# Varying a helical minibinder against GcrA

The surface of the GcrA cell cycle regulator covered by the starting binder centered on a helix bearing two arginines and small nonpolar side chains. It extended into the following loop and reached an aspartate on another helix. The binder had 82 residues and three helices, with helix 2 supplying most contacts. All complexes here were modeled, and every binding outcome is a prediction rather than a measurement.

Target sequence: MSKVINYTVEQTESLKSDYLAGVSVETIANAMGKSVRSVVAKLSREGVYTPKAYVGKSGEKPVKKDTVADAIGAVLNMSEPEIESLTKANKTALSKIFVALANSKPV

Starting binder: SRRELKMELFNLIRKIKEIVNEKDPNSPEAKAKVEMYVEDALDLLAYMKVLLMEGGEEGVISPRFVRENKREMRRFLRWLKQ

The predicted pose of the binder on its target:
Amino acid sequence: MSKVINYTVEQTESLKSDYLAGVSVETIANAMGKSVRSVVAKLSREGVYTPKAYVGKSGEKPVKKDTVADAIGAVLNMSEPEIESLTKANKTALSKIFVALANSKPV
Amino acid sequence: SRRELKMELFNLIRKIKEIVNEKDPNSPEAKAKVEMYVEDALDLLAYMKVLLMEGGEEGVISPRFVRENKREMRRFLRWLKQ
């Protein structure tokens, strides 16, 4: 059975246009009969979604934790389960660990 | 919750693997089911990425987990088009 794509090309262009014009994701979702999660996911896949945390100008901390755990894992060749465990750690602790790794001389 | 989202993704992956293990995984019917689940998984991964960027409690889902599973789903999409 061929499955209907969640958003047609026309719907995709419409939701991107509305979002960029300032229409809320709740309003867009209501208008299209979709969930907010679905609209957010689609906007994110289209590369236009603005995360709420960035509006607050504290993106340093949220981005830092996720990026730092991934960076630590890349330096240490950690597996995904190991990196996942790192993401449970305190953000400040991860930052201190990464700074130490970034500043250490391997030899 | 992020644990619930992770379980949703694993359920989608399990469904994909069950179809791929059918006797004719290249049939139009099997490919249509895989495409449907792959698209749902990509939507879920995109939503997970948004949650990570919004900075909630971050212990369960990593950016690497999202990237690697997204890459794997895109490999399934390319395989479907062969």

Changes always refer to the binder, and the residues they contact belong to the target.

## 1. M53I+P63S

M53 in helix 2 rested against target P51, while P63 in helix 3 had no steady partner. The pair was predicted to strengthen binding and was carried forward. The binder shifted, with I53 still against P51 and S63 now touching D66 and hydrogen-bonding to D70. Serine's hydroxyl may suit this acidic patch, though neither change was tried alone.

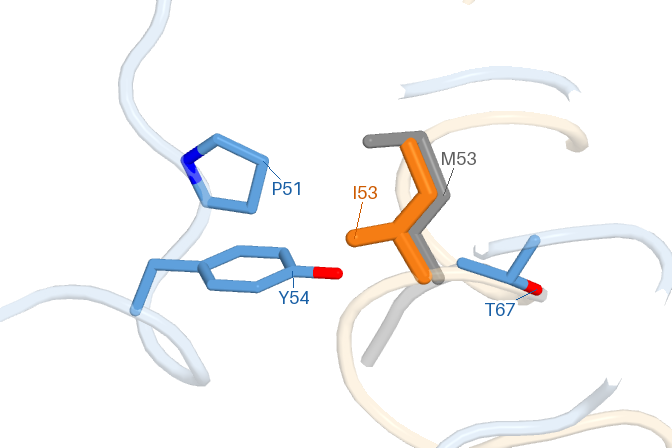
M53I near target P51, Y54 and T67, with the old binder laid onto the new pose (old side chain gray, new orange, target residues blue). The close-ups each come from a single predicted structure, whose polar contacts are dashed; the text follows the consensus of the predictions, so the two can differ.

## 2. L5D+Y47Q+E54L

L5 in helix 1 lay against target R37. In helix 2, Y47 covered R37 and V40, and E54 touched P51 and K52 while hydrogen-bonding to Y49 and the K52 backbone. Predicted binding was greatly reduced, and no reliable complex emerged. Losing nonpolar cover around R37, the glutamate's hydrogen bonds, or both could be responsible.

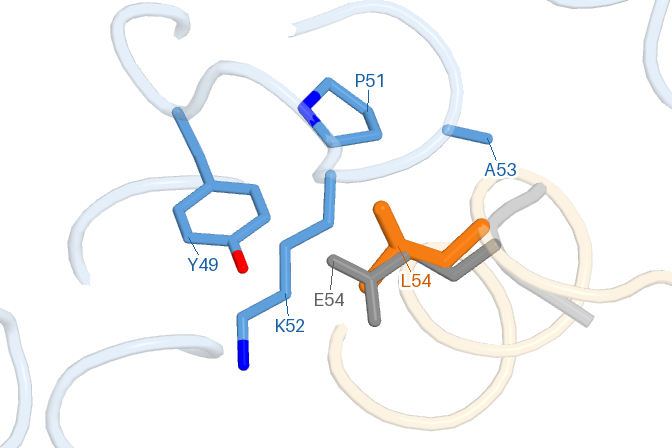
E54L overlaid on the earlier pose, with target Y49, P51, K52 and A53.

## 3. I61F

I61, in the loop before helix 3, made no lasting target contact. Phenylalanine here was predicted to weaken binding. The binder's placement became uncertain, which the contacts did not explain.

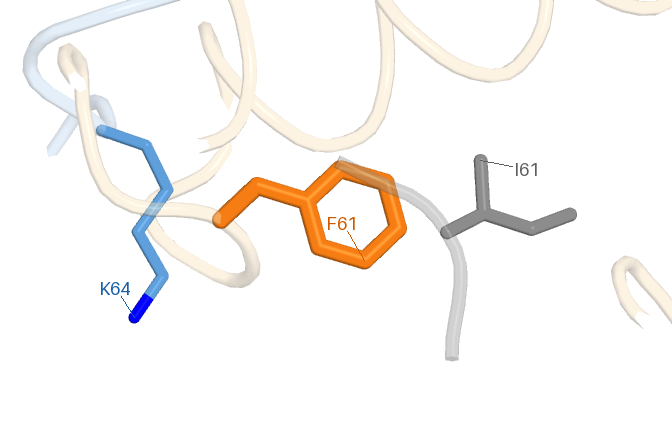
I61F overlaid on the earlier pose, near target K64.

## 4. E8D+L42K+E57Y

E8 in helix 1 formed a salt bridge with target R37, L42 in helix 2 leaned on R45, and loop residue E57 had no regular partner. Predicted binding fell sharply, leaving no dependable pose. Aspartate may not have reached R37, and lysine would have put positive charge beside R45.

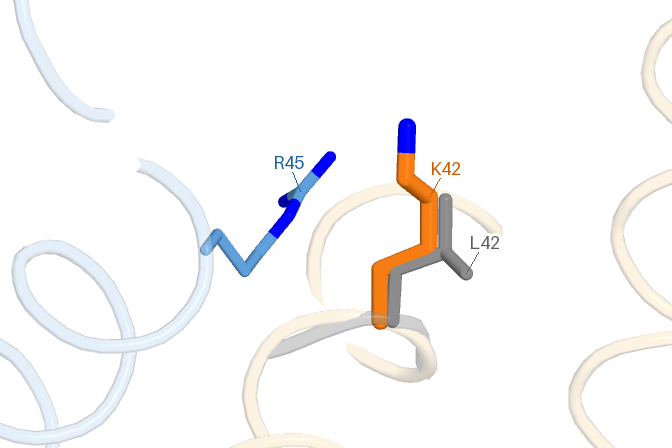
L42K overlaid on the earlier pose, beside target R45.

## 5. E35L+K49R

In helix 2, E35 touched target V4 and K49 lay against D70. Predicted binding was essentially unchanged, so the best design so far stood. L35 left V4, while R49 hydrogen-bonded to the D70 backbone and touched A74. Binder S63 gained a hydrogen bond to T67. These gains and losses may have balanced.

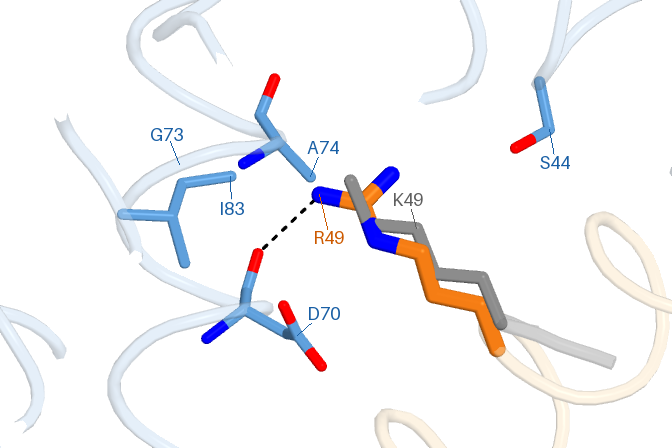
K49R with target S44, D70, G73, A74 and I83.

## 6. E22G+L77K+K81R

Neither loop residue E22 nor L77 and K81 in helix 3 held a steady target contact. The variant left predicted binding about the same and was not kept. G22 and R81 stayed uninvolved, and K77 came near the like-charged R45. Any repulsion there was apparently mild or offset.

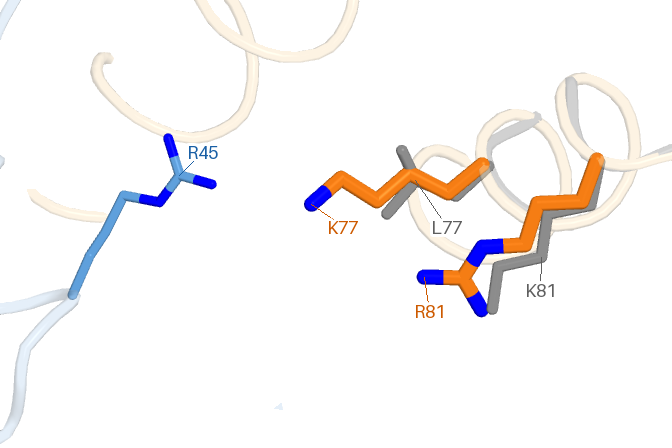
L77K and K81R near target R45, with the old binder laid onto the new pose.

## 7. L44E

L44 in helix 2 only grazed target R37. The change was predicted to weaken binding, although E44 formed a salt bridge with R37. Leucine may have supported the binder's own packing in a way that an added charge could not repay.

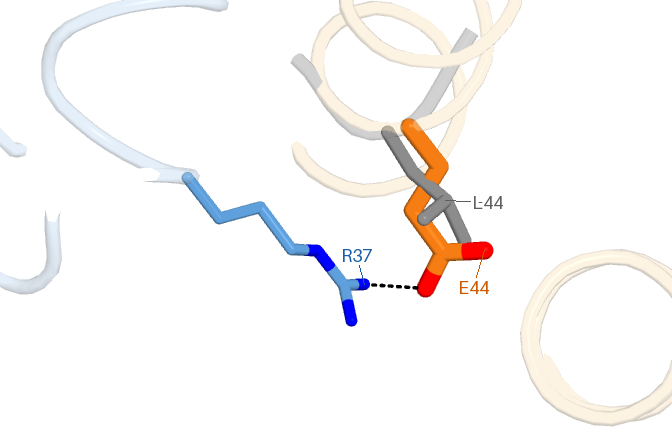
L44E beside target R37.

## 8. E35N+D43V

In helix 2, E35 contacted target V4, while D43 hydrogen-bonded to N6 and formed a salt bridge with R45. Predicted binding was much reduced, with no convincing placement. Valine can make neither of D43's polar interactions, and position 35 had tolerated losing glutamate in variant 5, so D43V was the likelier cause.

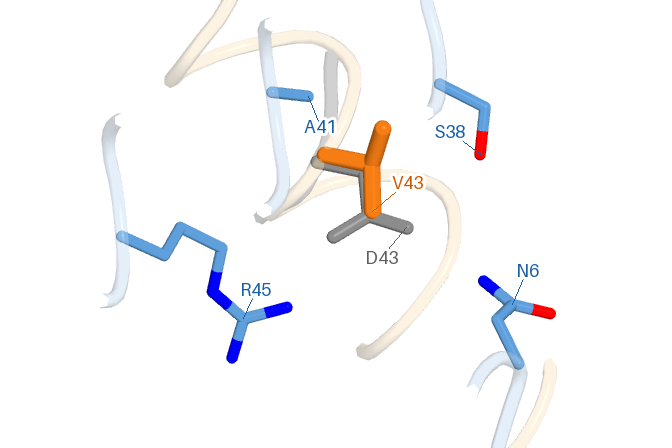
D43V overlaid on the earlier pose, with target N6, S38, A41 and R45.

## 9. E35L+L52I+F65M

In helix 2, E35 touched target V4 and L52 brushed T67, while F65 in helix 3 had no stable partner. Predicted binding improved greatly, making this the best design so far.

I52 settled against T67, whereas L35 and M65 made no steady contacts. Elsewhere, binder I53 gained a backbone-to-backbone hydrogen bond with V55, S63 bonded to T67, and R67 bonded to the D66 backbone, although E54 no longer lay against K52. The changes may together have seated the end of helix 2 more closely.

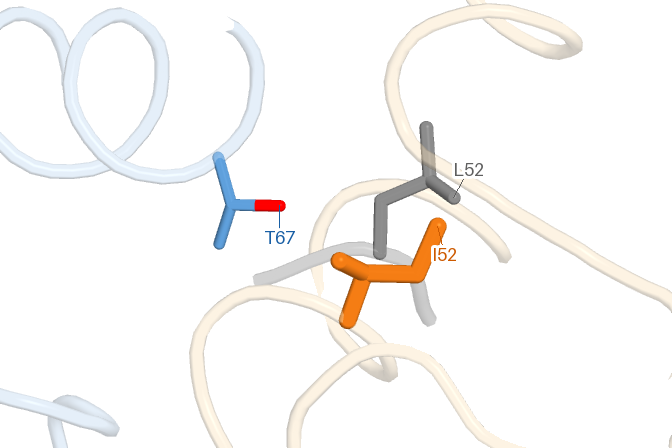
L52I beside target T67.

## 10. I61F

Loop residue I61 still lacked a steady target contact. On this background, phenylalanine was predicted to strengthen binding, and it was carried forward. F61 found no partner either. Binder E57 stopped resting against K64, and S63 and R67 lost hydrogen bonds to the target backbone.

These contacts did not explain the gain. The contrast with variant 3 suggested that F61 depended on its surroundings, perhaps on room left by L52I or F65M.

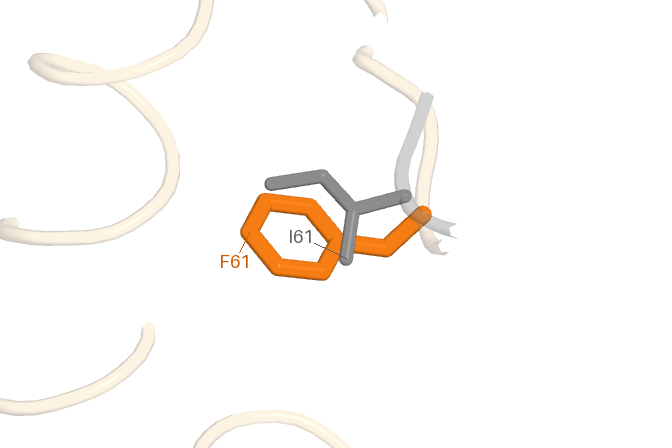
I61F, with no target residue close enough to be drawn.

## 11. L35I+E57K

L35 in helix 2 had no regular partner, but loop residue E57 now formed a salt bridge with target K64 and a hydrogen bond with T67. A large drop in binding was predicted. I35 skimmed V4, and K57 lay against the like-charged target K61. Binder L5 left R37, and I53 lost its contacts with Y54 and V55. Reversing a charge beside target lysines probably unsettled the interface.

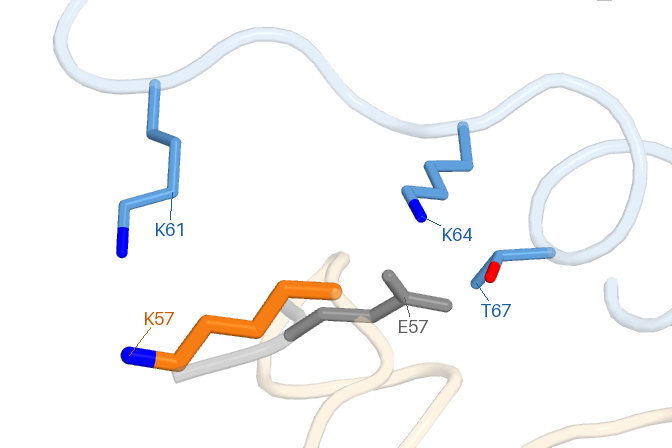
E57K with target K61, K64 and T67.

## 12. E8Q+L35F+K70M

E8 in helix 1 and K70 in helix 3 formed salt bridges with target R37 and E80, respectively, while L35 made no steady contact. Together the changes were predicted to weaken binding markedly. Q8 kept only a hydrogen bond to R37, M70 grazed E80, and F35 grazed V4. Binder L5 also left R37, and I53 left Y54. Neutralizing two salt bridges was a plausible cause.

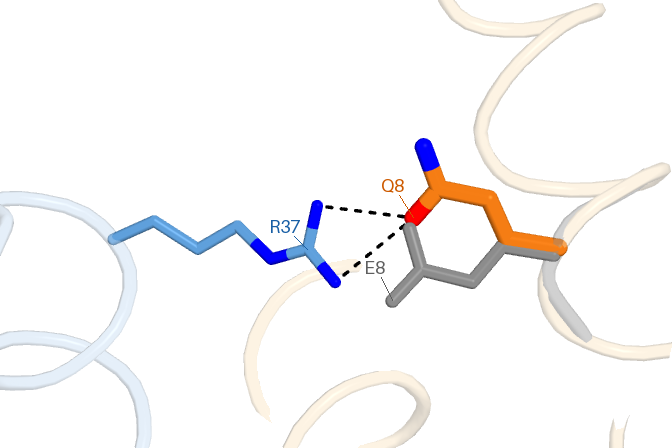
E8Q beside target R37.

## 13. Y47W+V50I+S63I

In helix 2, Y47 covered target R37 and V40, and V50 met V40 and Y49. S63 in helix 3 touched D66 and hydrogen-bonded to T67. Predicted binding was far weaker. W47 and I50 kept their partners and I50 added S44, but I63 lost steady contact and binder I53 lost its bond to V55. Extra bulk or the missing hydroxyl may have disturbed the fit.

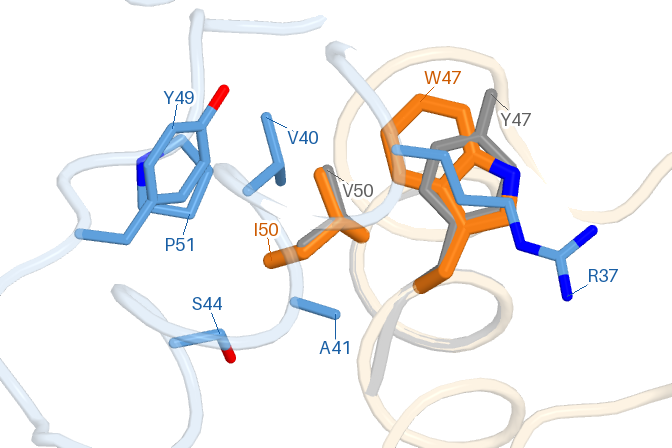
V50I and Y47W with target R37, V40, A41, S44, Y49 and P51, the old binder laid onto the new pose.

## 14. E8D

E8 in helix 1 paired with target R37. Shortening it by one carbon greatly reduced predicted binding and left no trustworthy pose. Since the charge was preserved, reach or aspartate's poorer fit in a helix probably mattered. This change might also have sufficed for the loss in variant 4.

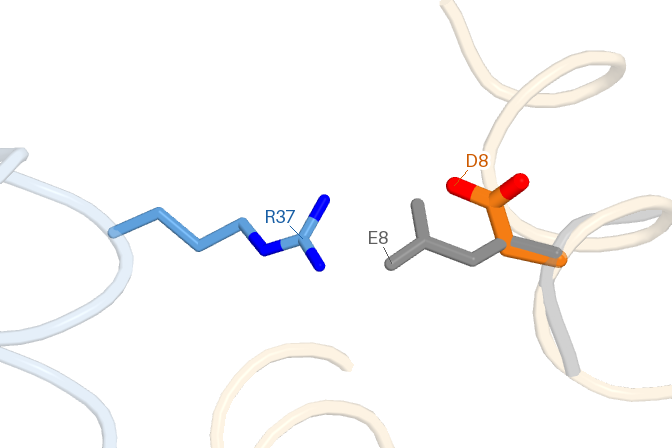
E8D overlaid on the earlier pose, beside target R37.

## 15. I53Q+S63P+M65F

I53 in helix 2 touched target P51, Y54 and D70 and shared a backbone hydrogen bond with V55. In helix 3, S63 engaged D66 and T67, while M65 had no steady partner. Predicted binding dropped steeply. The binder shifted, Q53 retained only P51, and the restored P63 and F65 made no lasting contacts. Nonpolar packing at 53 and the hydroxyl at 63 may both have been missed.

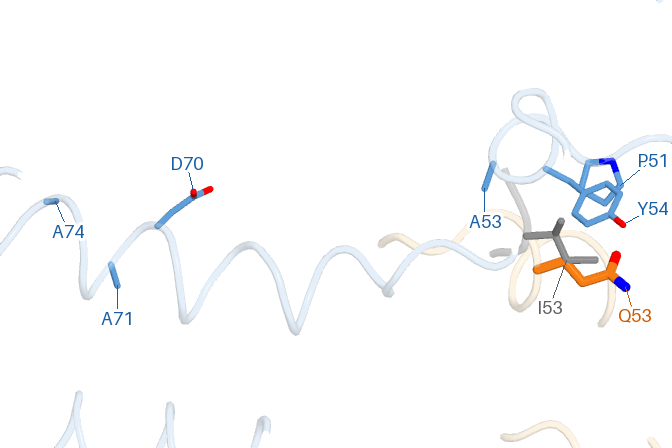
I53Q with target P51, A53, Y54, D70, A71 and A74.

## 16. K49V+I53Y

In helix 2, K49 lay against target D70, and I53 contacted P51, Y54, V55 and D70. The pair was predicted to weaken binding severely, and the pose was unreliable. Valine removed a long, positive side chain from beside D70, and tyrosine may have been too large for isoleucine's place.

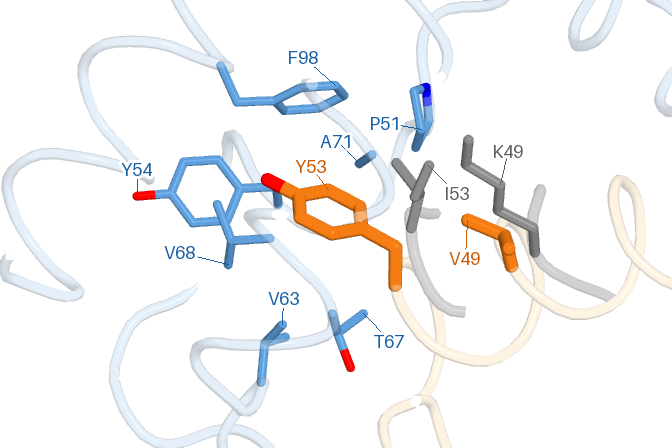
I53Y and K49V with target P51, Y54, V63, T67, V68, A71 and F98.

## 17. Y47D+G55F+G56I

Y47 in helix 2 covered target R37 and V40, while G55 and G56, where that helix turns into a loop, grazed V55. Predicted binding was greatly reduced, with no settled complex. Aspartate could not supply the ring's broad surface, and replacing both glycines may have strained the turn.

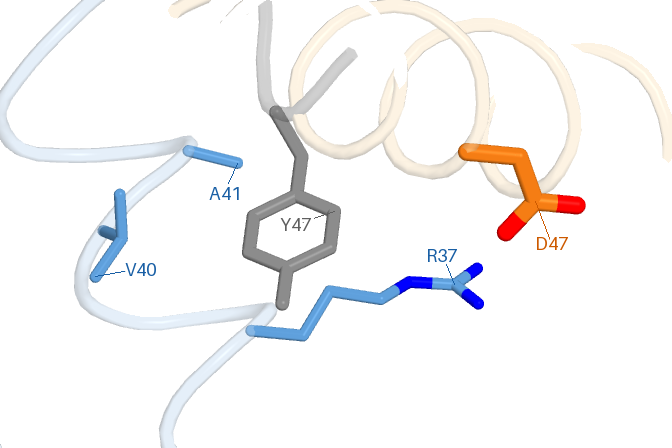
Y47D overlaid on the earlier pose, with target R37, V40 and A41.

## 18. D40R+S63L+R71Y

D40 in helix 2 and R71 in helix 3 lightly touched target N6 and E84, respectively, while S63 engaged D66 and T67. Much weaker binding was predicted, and no credible pose emerged. Leucine removed the hydroxyl at 63, as variants 13 and 15 had, though the charge changes could also have contributed.

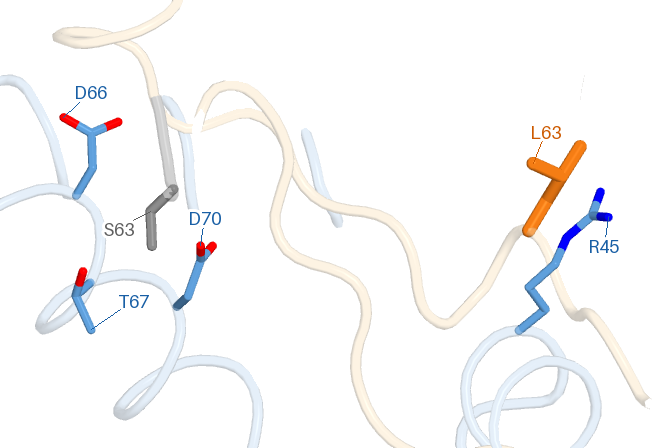
S63L overlaid on the earlier pose, with target R45, D66, T67 and D70.

## 19. E4A+N11S+K49R

E4 and N11 in helix 1 had no steady partners, and K49 in helix 2 rested against target D70. Predicted binding declined sharply. A4 and S11 stayed uninvolved, R49 formed a salt bridge with D70, and binder E58 and R67 gained contacts. However, L5 left R37, and I53 lost Y54 and V55. K49R had been tolerated in variant 5, so the newer background or the helix 1 changes may have made the difference.

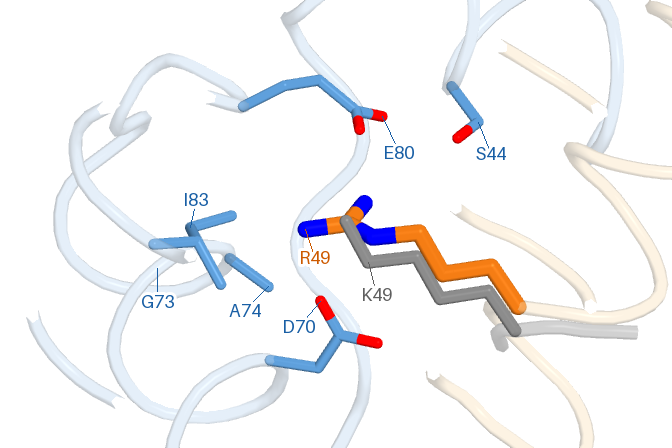
K49R with target S44, D70, G73, A74, E80 and I83.

## The final design

Variant 10 was the best overall, carrying E35L+L52I+M53I+I61F+P63S+F65M. Its interface was modeled with confidence, and its predicted binding was greatly improved over the start.

Final binder: SRRELKMELFNLIRKIKEIVNEKDPNSPEAKAKVLMYVEDALDLLAYMKVLIIEGGEEGVFSSRMVRENKREMRRFLRWLKQ

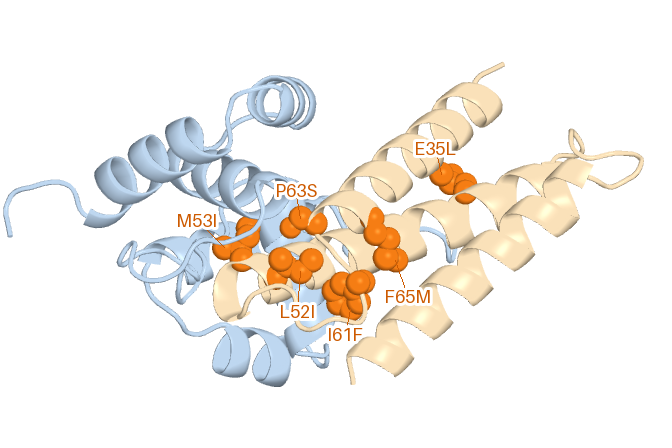
The whole final complex, with the target pale blue, the binder pale orange and side chains that differ from the start as orange spheres.

## What this target wants from a binder

The predictions favored meeting the target's arginines with both charge and nonpolar cover. Binder E8, L5 and Y47 surrounded R37, while E39, D43, L42 and A46 met R45. The need for glutamate at 8 was directly supported, whereas most other preferences were inferred from combined changes.

Further along helix 2, the models favored compact nonpolar side chains: V50 against target V40 and Y49, I52 against T67, and I53 against P51 and Y54. Binder E54 supplied hydrogen bonds to the target's Y49–K52 loop, and E57 paired with K64. The acidic patch of target D66, D70 and E80 suited a small hydroxyl at binder 63 and positive side chains at 49, 67 and 70. Away from the interface, F61 helped only after the changes of variant 9.

The predictions argued against shortening E8 or making L44 acidic and, less directly, against removing interface charges, placing lysine at 57 or adding bulk at 47, 50, 53 and 63. An extra salt bridge did not guarantee improved predicted binding, and several of the largest losses coincided with binder L5 leaving target R37 and I53 loosening from the target loop.